Side-chain swaps in a nanobody designed against an ArsR-type helix-turn-helix protein

The target is an HTH arsR-type domain-containing protein from an unclassified Bdellovibrionales bacterium, and the sequence used may be one domain of it. The site is mostly helical, pairing an alanine-rich stretch near the N-terminus with basic and hydrophobic residues near the C-terminus. Every structure and binding outcome described here is computed, not measured.

Target sequence: MVTNKNKYNCCSESSSDDIAAVRAADAELATLAKALGHPVRVHILRVLSQKQSCICGEIVEHVDGLAQSTVSQHLKILKEAGLIRGEIEGTSVCYCINLNGLKRLRVLISNV

Starting nanobody (VHH): EVQLVESGGGLVQAGGSLRLSCVASGISVEDTILAWYRQPPGNERDWVATITLFATAYADSVKGRFTVSRDNAKNTLYLQMNSLEPEDTATYYCWDLINKIWGQGTLVTVSS

Structure prediction before any mutation:
Amino acid sequence: MVTNKNKYNCCSESSSDDIAAVRAADAELATLAKALGHPVRVHILRVLSQKQSCICGEIVEHVDGLAQSTVSQHLKILKEAGLIRGEIEGTSVCYCINLNGLKRLRVLISNV
Amino acid sequence: EVQLVESGGGLVQAGGSLRLSCVASGISVEDTILAWYRQPPGNERDWVATITLFATAYADSVKGRFTVSRDNAKNTLYLQMNSLEPEDTATYYCWDLINKIWGQGTLVTVSS
Repeated sequence: MVTNKNKYNCCSESSSDDIAAVRAADAELATLAKALGHPVRVHILRVLSQKQSCICGEIVEHVDGLAQSTVSQHLKILKEAGLIRGEIEGTSVCYCINLNGLKRLRVLISNV
Repeated sequence: EVQLVESGGGLVQAGGSLRLSCVASGISVEDTILAWYRQPPGNERDWVATITLFATAYADSVKGRFTVSRDNAKNTLYLQMNSLEPEDTATYYCWDLINKIWGQGTLVTVSS
């Protein structure tokens, strides 16, 4: 008969399964936080969030003082982390906020 | 409203294989973090596997035998279970870590 004494012990030893389950979520949180960890990328997210729609074409028009190649690098980082989505419409790429990506970040932080 | 529905459980001989499905509605499977848990008869619910946007993780007892995957077009999470043993007998549950929703479960019975 297995008892539940381990549930009441402060700092009870975690199993390898418990560690592995936590590490998958930690890896997701770390990736999202790293992608957010630049003021330009926070600003891009704010701009996309305020529009409540996609922005097609030149996002650089919405971000002061940066070269288009620099803005493109930031967009790639956000897209690869799942914080924005990019889709082709005709000859342009349209970028949209990924509200579910932001929700994942909020929930994962709250679980720390 | 997010809902998860498991299927594919049944009776299988030891050494056999079975594929479980978890169909999601109200959210895309790529927009959340999904996991499989199992509850052996008379026991607590144990973690089996997790899939995130970036990684998969497995409990030690199932590594090399079980594979978690997603089919985004069908909005379905899968658990491929190979080399089944009687100790794998359990009700298997799909869990959405972000929305905190359980499925209803599907029973897997592995006979000797």

Residues are numbered sequentially along each chain, not by an antibody scheme. At the start, the binder's CDR2 lies against target Ala24, Glu28 and Thr31, while CDR1 and CDR3 reach the helix running from target Asn100 to Asn111. Each candidate is compared with the parent sequence, meaning the best design so far.

1. The candidate has leucine in place of Asp31 in CDR1 and phenylalanine in place of Leu97 in CDR3. Asp31 hydrogen-bonds to target Asn100 and, through a backbone contact, to Arg104, while Leu97 only grazes target Val107, Leu108 and Asn111. Of the two designs, the parent sequence is predicted to be the better binder by far. The candidate has no reliable placement on the target. Leucine cannot form aspartate's side-chain hydrogen bonds, which may matter, but the swaps are not tested separately.

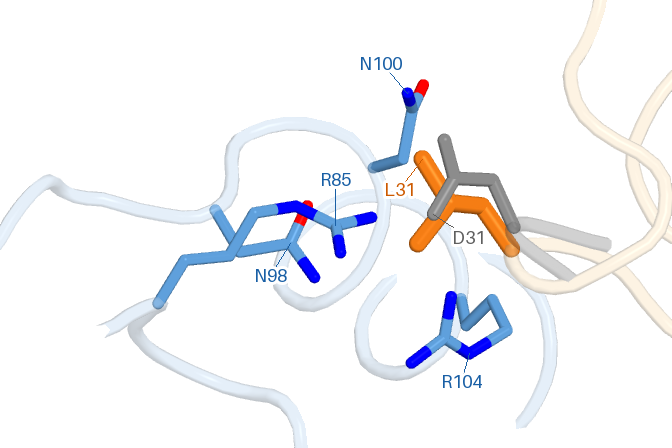
Leucine in place of binder Asp31, overlaid on the parent's pose near target Asn100 and Arg104, with the old side chain gray, the new one orange and target residues blue. Only one of the repeated predictions is pictured each time, with dashes for its possible hydrogen bonds; some don't hold up in repeat predictions, and the text doesn't count them.

2. The candidate has valine in place of Phe54, a CDR2 residue resting on target Glu28, Thr31 and Ala81. With this swap, the binder is expected to bind better, and the candidate becomes the parent sequence. Valine keeps Glu28 and Thr31 and trades Ala81 for Ala27. A compact side chain probably fits this helix surface more easily than a ring.

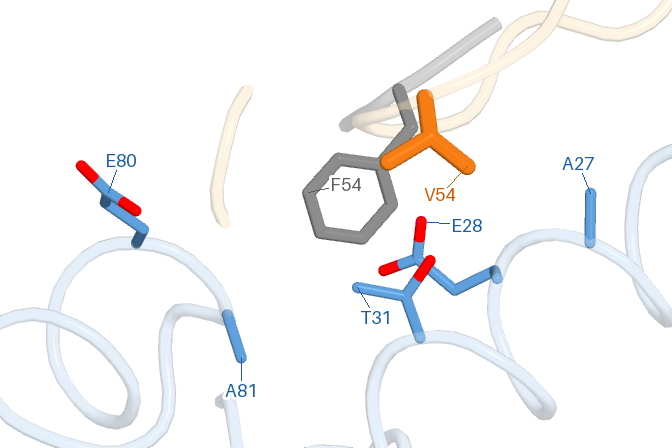
Valine in place of binder Phe54, with target Ala27, Glu28, Thr31 and Ala81.

3. The candidate has asparagine in place of Leu53 in CDR2 and leucine in place of Ile98 in CDR3. Leu53 makes a backbone hydrogen bond to target Glu28, and Ile98 lies against target Lys103, Arg104 and Val107. Under these swaps, predicted affinity drops steeply. No dependable pose emerges, so contacts cannot show whether added polarity at 53 or altered branching at 98 is responsible.

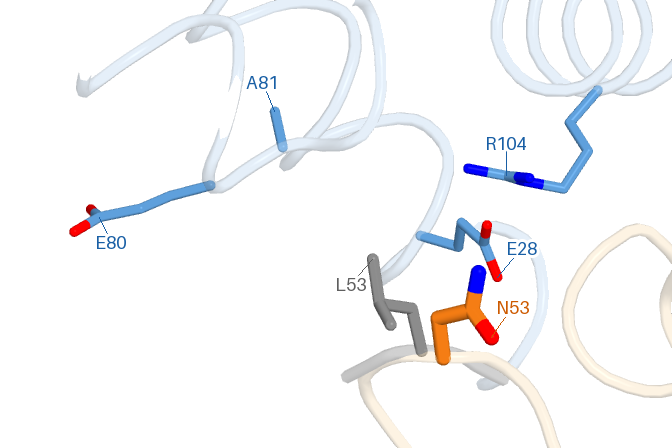
Asparagine in place of binder Leu53, with target Glu28, Ala81 and Arg104.

4. The candidate has phenylalanine in place of Thr50, a CDR2 residue touching target Ala24. Its modelled engagement with the target fades, and the parent sequence stays. The ring covers target Ala21, Ala24 and Ala25, but the pose shifts and binder Ile33 loses target Glu28. Although alanines offer a suitable nonpolar surface, the ring seems hard to accommodate among its present neighbors.

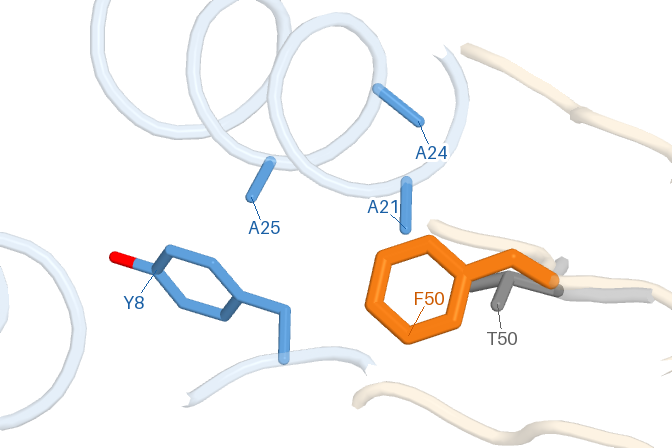
Phenylalanine in place of binder Thr50, with target Ala21, Ala24 and Ala25.

5. The candidate has serine in place of Asp31 and leucine in place of Ala57 in CDR2. In the parent sequence, Asp31 forms a salt bridge with target Arg85 and also contacts Asn100 and Arg104, while Ala57 brushes target Ala20 and Ala24. The prediction strongly favors the parent sequence, and the candidate's position is unresolved. Serine cannot keep the salt bridge and leucine may crowd the helix, so either could contribute.

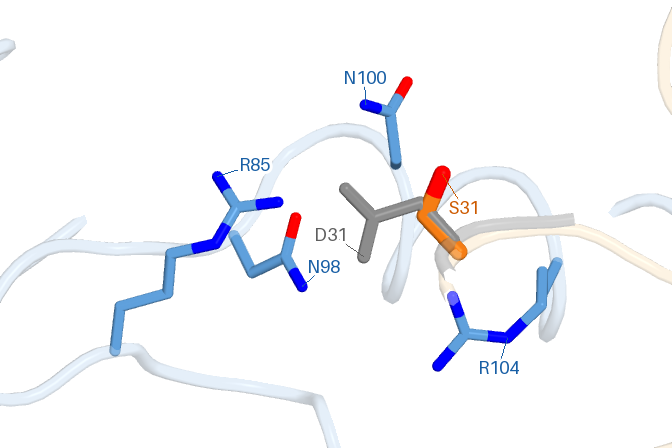
Serine in place of binder Asp31, overlaid on the parent's pose near target Arg85, Asn100 and Arg104.

6. The candidate has alanine in place of Thr52 in CDR2 and valine in place of Ile98. Thr52 sits against target Ala24 and Glu28, and Ile98 against target Lys103, Arg104 and Val107. With both shortened, the binder is expected to bind much worse, and it finds no convincing pose. Reduced packing on two helices at once is a possible cause.

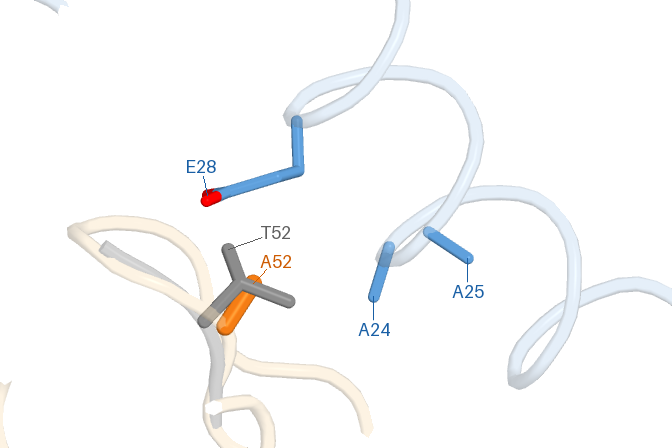
Alanine in place of binder Thr52, overlaid on the parent's pose near target Ala24, Ala25 and Glu28.

7. The candidate has isoleucine in place of Val29 and leucine in place of Ile33, both in CDR1, plus asparagine in place of Ile98. Val29 has no lasting target contact, Ile33 touches target Glu28 and Leu108, and Ile98 touches target Lys103, Arg104 and Val107. Computed affinity moves downward. The pose shifts, with Leu33 meeting target Val107, Leu108 and Asn111, and the new asparagine hydrogen-bonding to the Val107 backbone. Binder Glu30 and Asp31 gain salt bridges to target Lys103, but these apparently do not repay losses that include Asp31's packing on Asn100 and its bond to Arg104.

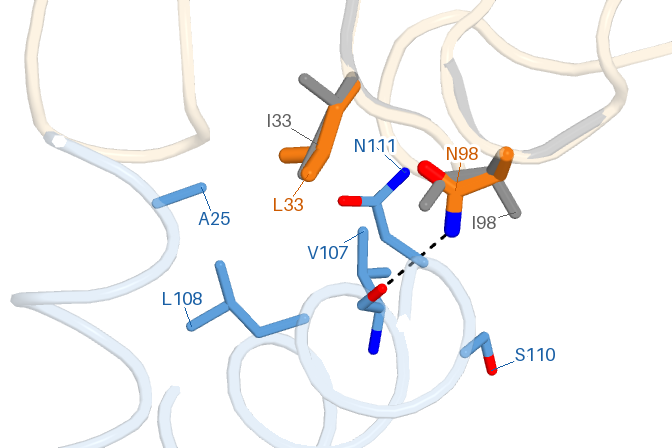
Leucine in place of binder Ile33 and asparagine in place of Ile98, with the parent overlaid on the new pose near target Val107, Leu108 and Asn111.

8. The candidate has phenylalanine in place of Thr50 and glycine in place of Thr52. Both threonines touch target Ala24, and Thr52 also touches Glu28. Predicted engagement intensifies, and this becomes the parent sequence. Phe50 spans target Ala24, Ala25 and Glu28, while Gly52 hardly reaches Glu28. Binder Val54 and Ala55 gain backbone hydrogen bonds to Glu28, though Asp31 loses its bond to target Arg104. Since Phe50 alone fares worse in candidate 4, glycine probably makes room for the ring or lets the loop settle around it.

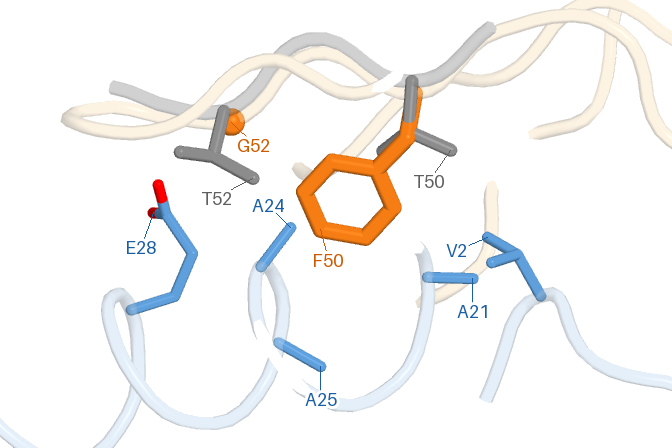
Phenylalanine in place of binder Thr50 and glycine in place of Thr52, with target Ala24, Ala25 and Glu28.

9. The candidate has tryptophan in place of Ile27 in CDR1, serine in place of Ala59 in CDR2 and tryptophan in place of Ile98. Ile27 rests on target Asn100, Ala59 skims target Asp17, and Ile98 lies on target Lys103, Arg104 and Val107. The parent sequence is the better predicted binder by a wide margin. The candidate cannot be placed with confidence, perhaps because two large rings overfill the space along one helix.

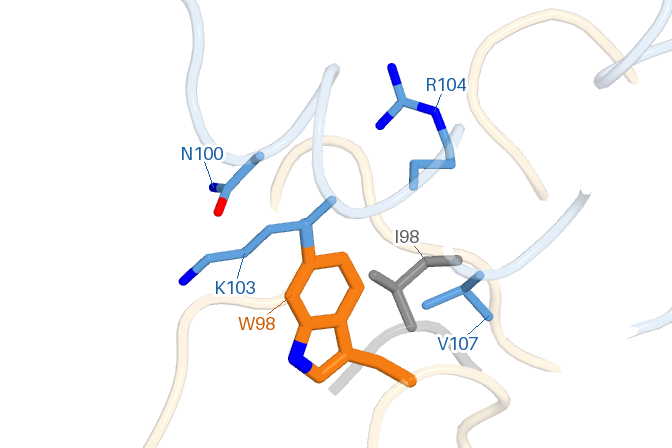
Tryptophan in place of binder Ile98, with target Lys103, Arg104 and Val107.

10. The candidate has valine in place of Leu53 and arginine in place of Val54. Both old residues make backbone hydrogen bonds to target Glu28. Leu53 also touches target Ala81, and Val54 touches Ala27, Glu28 and Thr31. With these swaps, the binder is expected to bind far worse. The backbone bonds survive, Val53 meets target Arg104, and Arg54 reaches Thr31 and Glu80, bonding to the latter's backbone. Position 54 no longer packs against Ala27 or Glu28, and binder Ala55 leaves target Ala24, suggesting a looser fit on that helix.

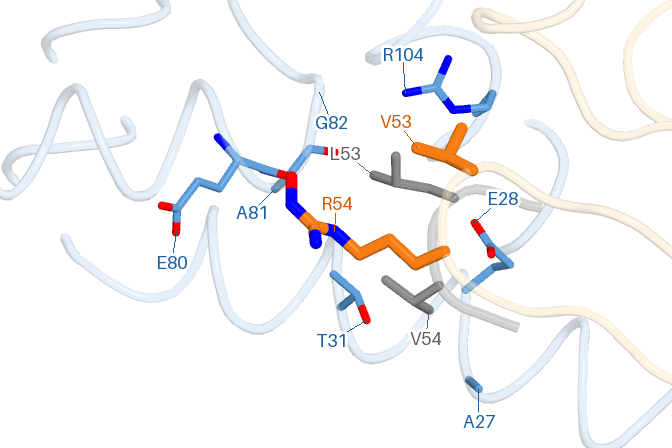
Valine in place of binder Leu53 and arginine in place of Val54, with target Glu28, Thr31, Glu80 and Arg104.

11. The candidate has isoleucine in place of Val29, threonine in place of Phe50 and phenylalanine in place of Val54. Val29 makes no stable target contact, Phe50 covers target Ala24, Ala25 and Glu28, and Val54 meets target Ala27, Glu28 and Thr31. Modelled affinity declines. The pose shifts, Thr50 retains only Ala24, and Phe54 extends to target Glu80 and Ala81. Undoing two swaps from earlier improvements is the likely cause, though their shares are unknown.

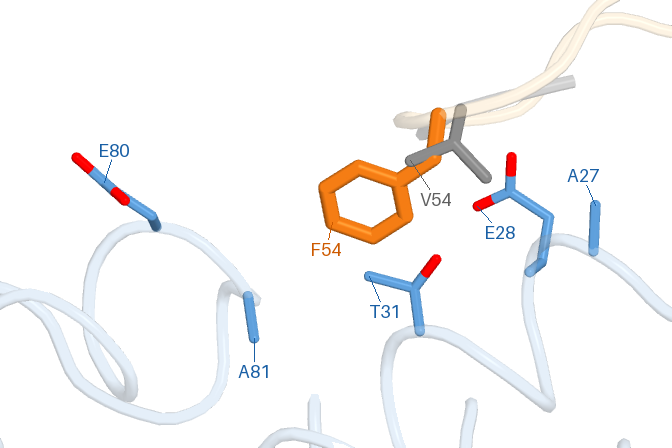
Phenylalanine in place of binder Val54, with target Glu28, Thr31, Glu80 and Ala81.

12. The candidate has tryptophan in place of Glu30 and asparagine in place of Asp31, both in CDR1. Glu30 grazes target Arg104, while Asp31 hydrogen-bonds to target Asn98 and rests on Asn100. Predicted engagement weakens. Trp30 finds no consistent partner and Asn31 keeps both contacts, so the contacts explain little. Removing two negative charges near a basic helix may be the cost.

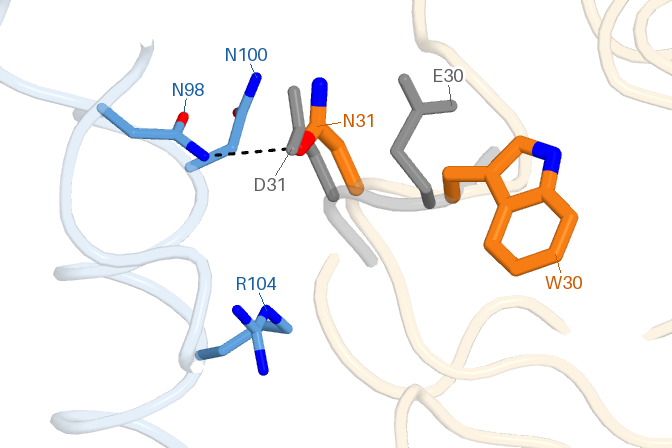
Tryptophan in place of binder Glu30 and asparagine in place of Asp31, with target Asn98, Asn100 and Arg104.

13. The candidate has glycine in place of Ala35 in CDR1, aspartate in place of Gly52 and alanine in place of Leu53. Ala35 has no regular target contact, Gly52 lies just within reach of target Glu28, and Leu53 bonds to Glu28 through the backbone and touches target Ala81. Of the two designs, the parent sequence is predicted to bind far better. The candidate has no trustworthy pose. Aspartate could both crowd binder Phe50 and repel Glu28, but the other swaps may contribute.

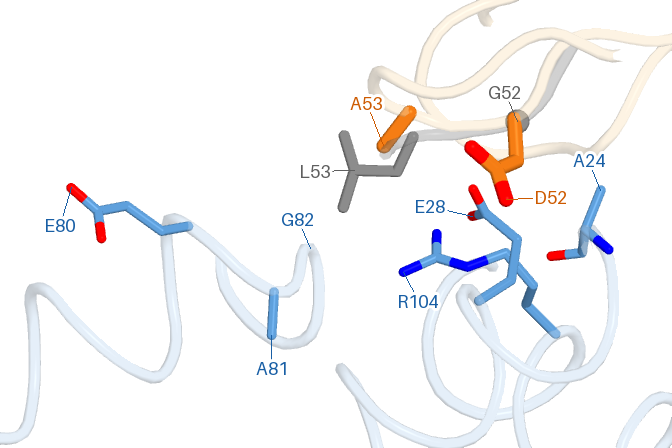
Aspartate in place of binder Gly52 and alanine in place of Leu53, overlaid on the parent's pose near target Ala24, Glu28 and Ala81.

14. The candidate has alanine in place of Gly52, glutamine in place of Leu53 and phenylalanine in place of Val54. All three old residues border target Glu28, with Leu53 also touching Ala81 and Val54 touching Ala27 and Thr31. With these swaps, the binder is expected to bind much worse. Ala52 presses on Glu28, Gln53 hydrogen-bonds to target Arg104 and the Glu80 backbone, and Phe54 reaches Ala81. However, binder Ile33 and Phe50 lose their packing on Glu28, and Ala55 loses its bond to it. That disruption seems to outweigh the new contacts.

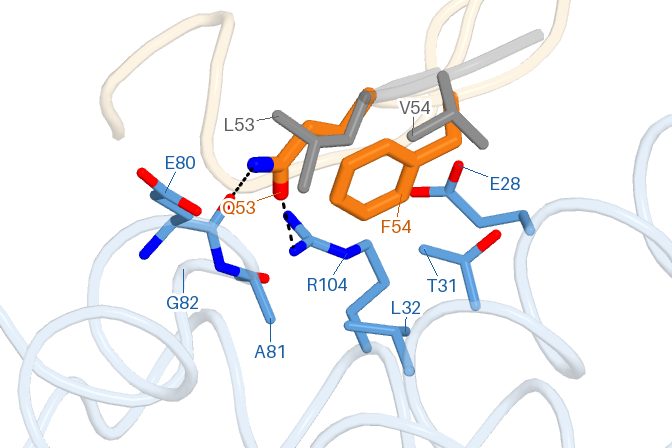
Glutamine in place of binder Leu53 and phenylalanine in place of Val54, with target Glu28, Glu80, Ala81 and Arg104.

15. The candidate has aspartate in place of both Glu30 and Thr32 in CDR1, and tyrosine in place of Leu97. Glu30 brushes target Arg104, Thr32 has no persistent target contact, and Leu97 skims target Val107 and Asn111. Predicted affinity moves upward, and the candidate becomes the parent sequence. Tyr97 packs against target Ala25, Val107 and Leu108 and hydrogen-bonds to Asn111. Asp30 holds no contact and Asp32 only grazes Arg104, but binder Asp31 gains a salt bridge and a backbone bond to that arginine. A ring bridging two helices and a more acidic CDR1 may both help, and neither is isolated.

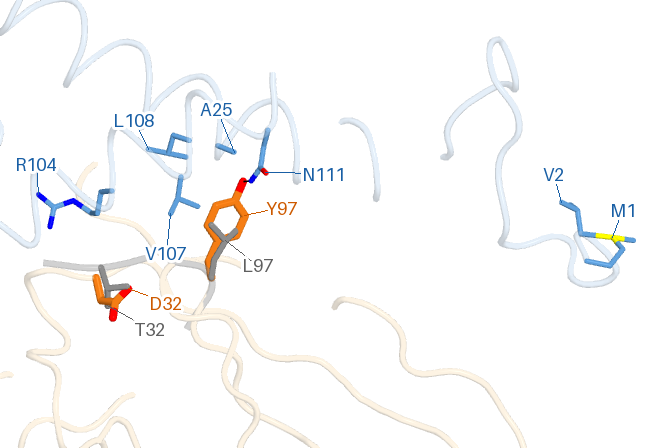
Tyrosine in place of binder Leu97 and aspartate in place of Thr32, with target Ala25, Arg104, Val107, Leu108 and Asn111.

16. The candidate has phenylalanine in place of Ile33, which sits among target Glu28, Arg104 and Leu108. Its computed engagement with the target fades. Phe33 touches the same residues, while binder Phe50 loses target Ala25. The added bulk seems to disturb neighboring packing without finding a new partner.

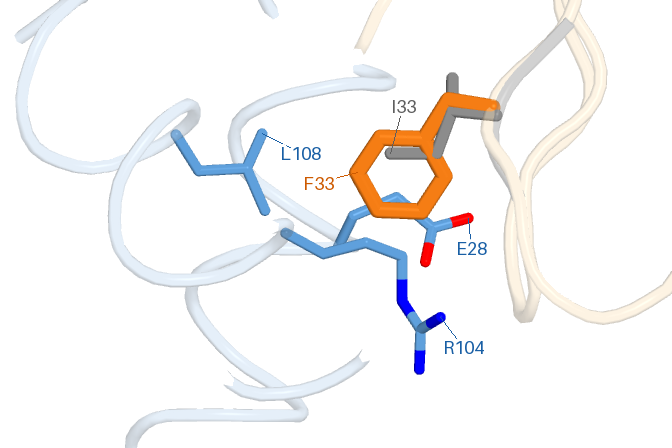
Phenylalanine in place of binder Ile33, with target Glu28, Arg104 and Leu108.

17. The candidate has serine in place of Asp31, valine in place of Ile33 and phenylalanine in place of Leu53. Asp31 hydrogen-bonds to target Asn98 and Asn100 and pairs with Arg104. Ile33 touches target Glu28, Arg104 and Leu108, and Leu53 contacts Glu28 and Arg104. The parent sequence is by far the better predicted binder. Ser31 keeps only a backbone bond to Arg104, Val33 keeps only its packing there, and binder Tyr97 loses target Val107. Phe53 adds target Ala81 and Gly82, which apparently cannot offset these losses.

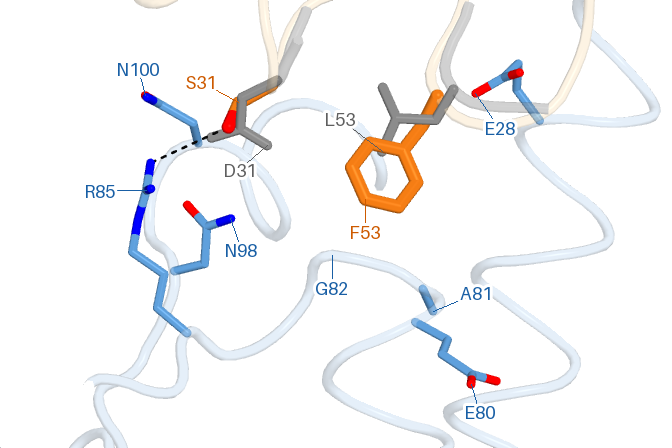
Phenylalanine in place of binder Leu53 and serine in place of Asp31, with target Glu28, Ala81, Asn98 and Asn100.

The best design overall is candidate 15, which carries Asp30, Asp32, Phe50, Gly52, Val54 and Tyr97. It is predicted to bind far better than the starting nanobody, with moderate confidence in the modelled interface.

Final sequence: EVQLVESGGGLVQAGGSLRLSCVASGISVDDDILAWYRQPPGNERDWVAFIGLVATAYADSVKGRFTVSRDNAKNTLYLQMNSLEPEDTATYYCWDYINKIWGQGTLVTVSS

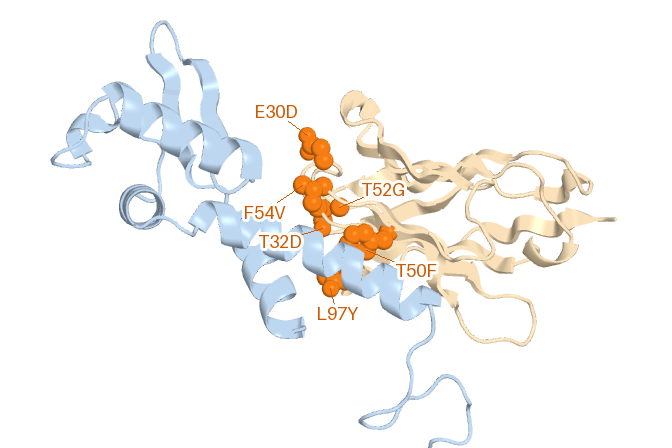
The whole final complex, with the target pale blue, the binder pale orange and side chains that differ from the start as orange spheres.

Against this target, the predictions favor nonpolar cover on the alanine-rich helix. Framework Trp47 lies on target Asp17, Ala20 and Ala21, and Phe50, paired with glycine at 52, covers Ala24 and Ala25. Compact valine suits position 54, and binder residues 53 to 55 hold target Glu28 through backbone hydrogen bonds. On the C-terminal helix, the favored design places aspartate at 31 against target Arg104 and Asn100, isoleucine at 33 against Leu108, isoleucine at 98 against Lys103 and Val107, and tyrosine at 97 against Val107, Leu108 and Asn111.

The predictions disfavor phenylalanine at 33 or 54, and phenylalanine at 50 while threonine remains at 52. Every candidate replacing Asp31, Leu53 or Ile98 also fares worse, though always alongside other swaps, so keeping them is a cautious choice. New hydrogen bonds or salt bridges bring no net predicted gain in the candidates that also give up packing on target Glu28.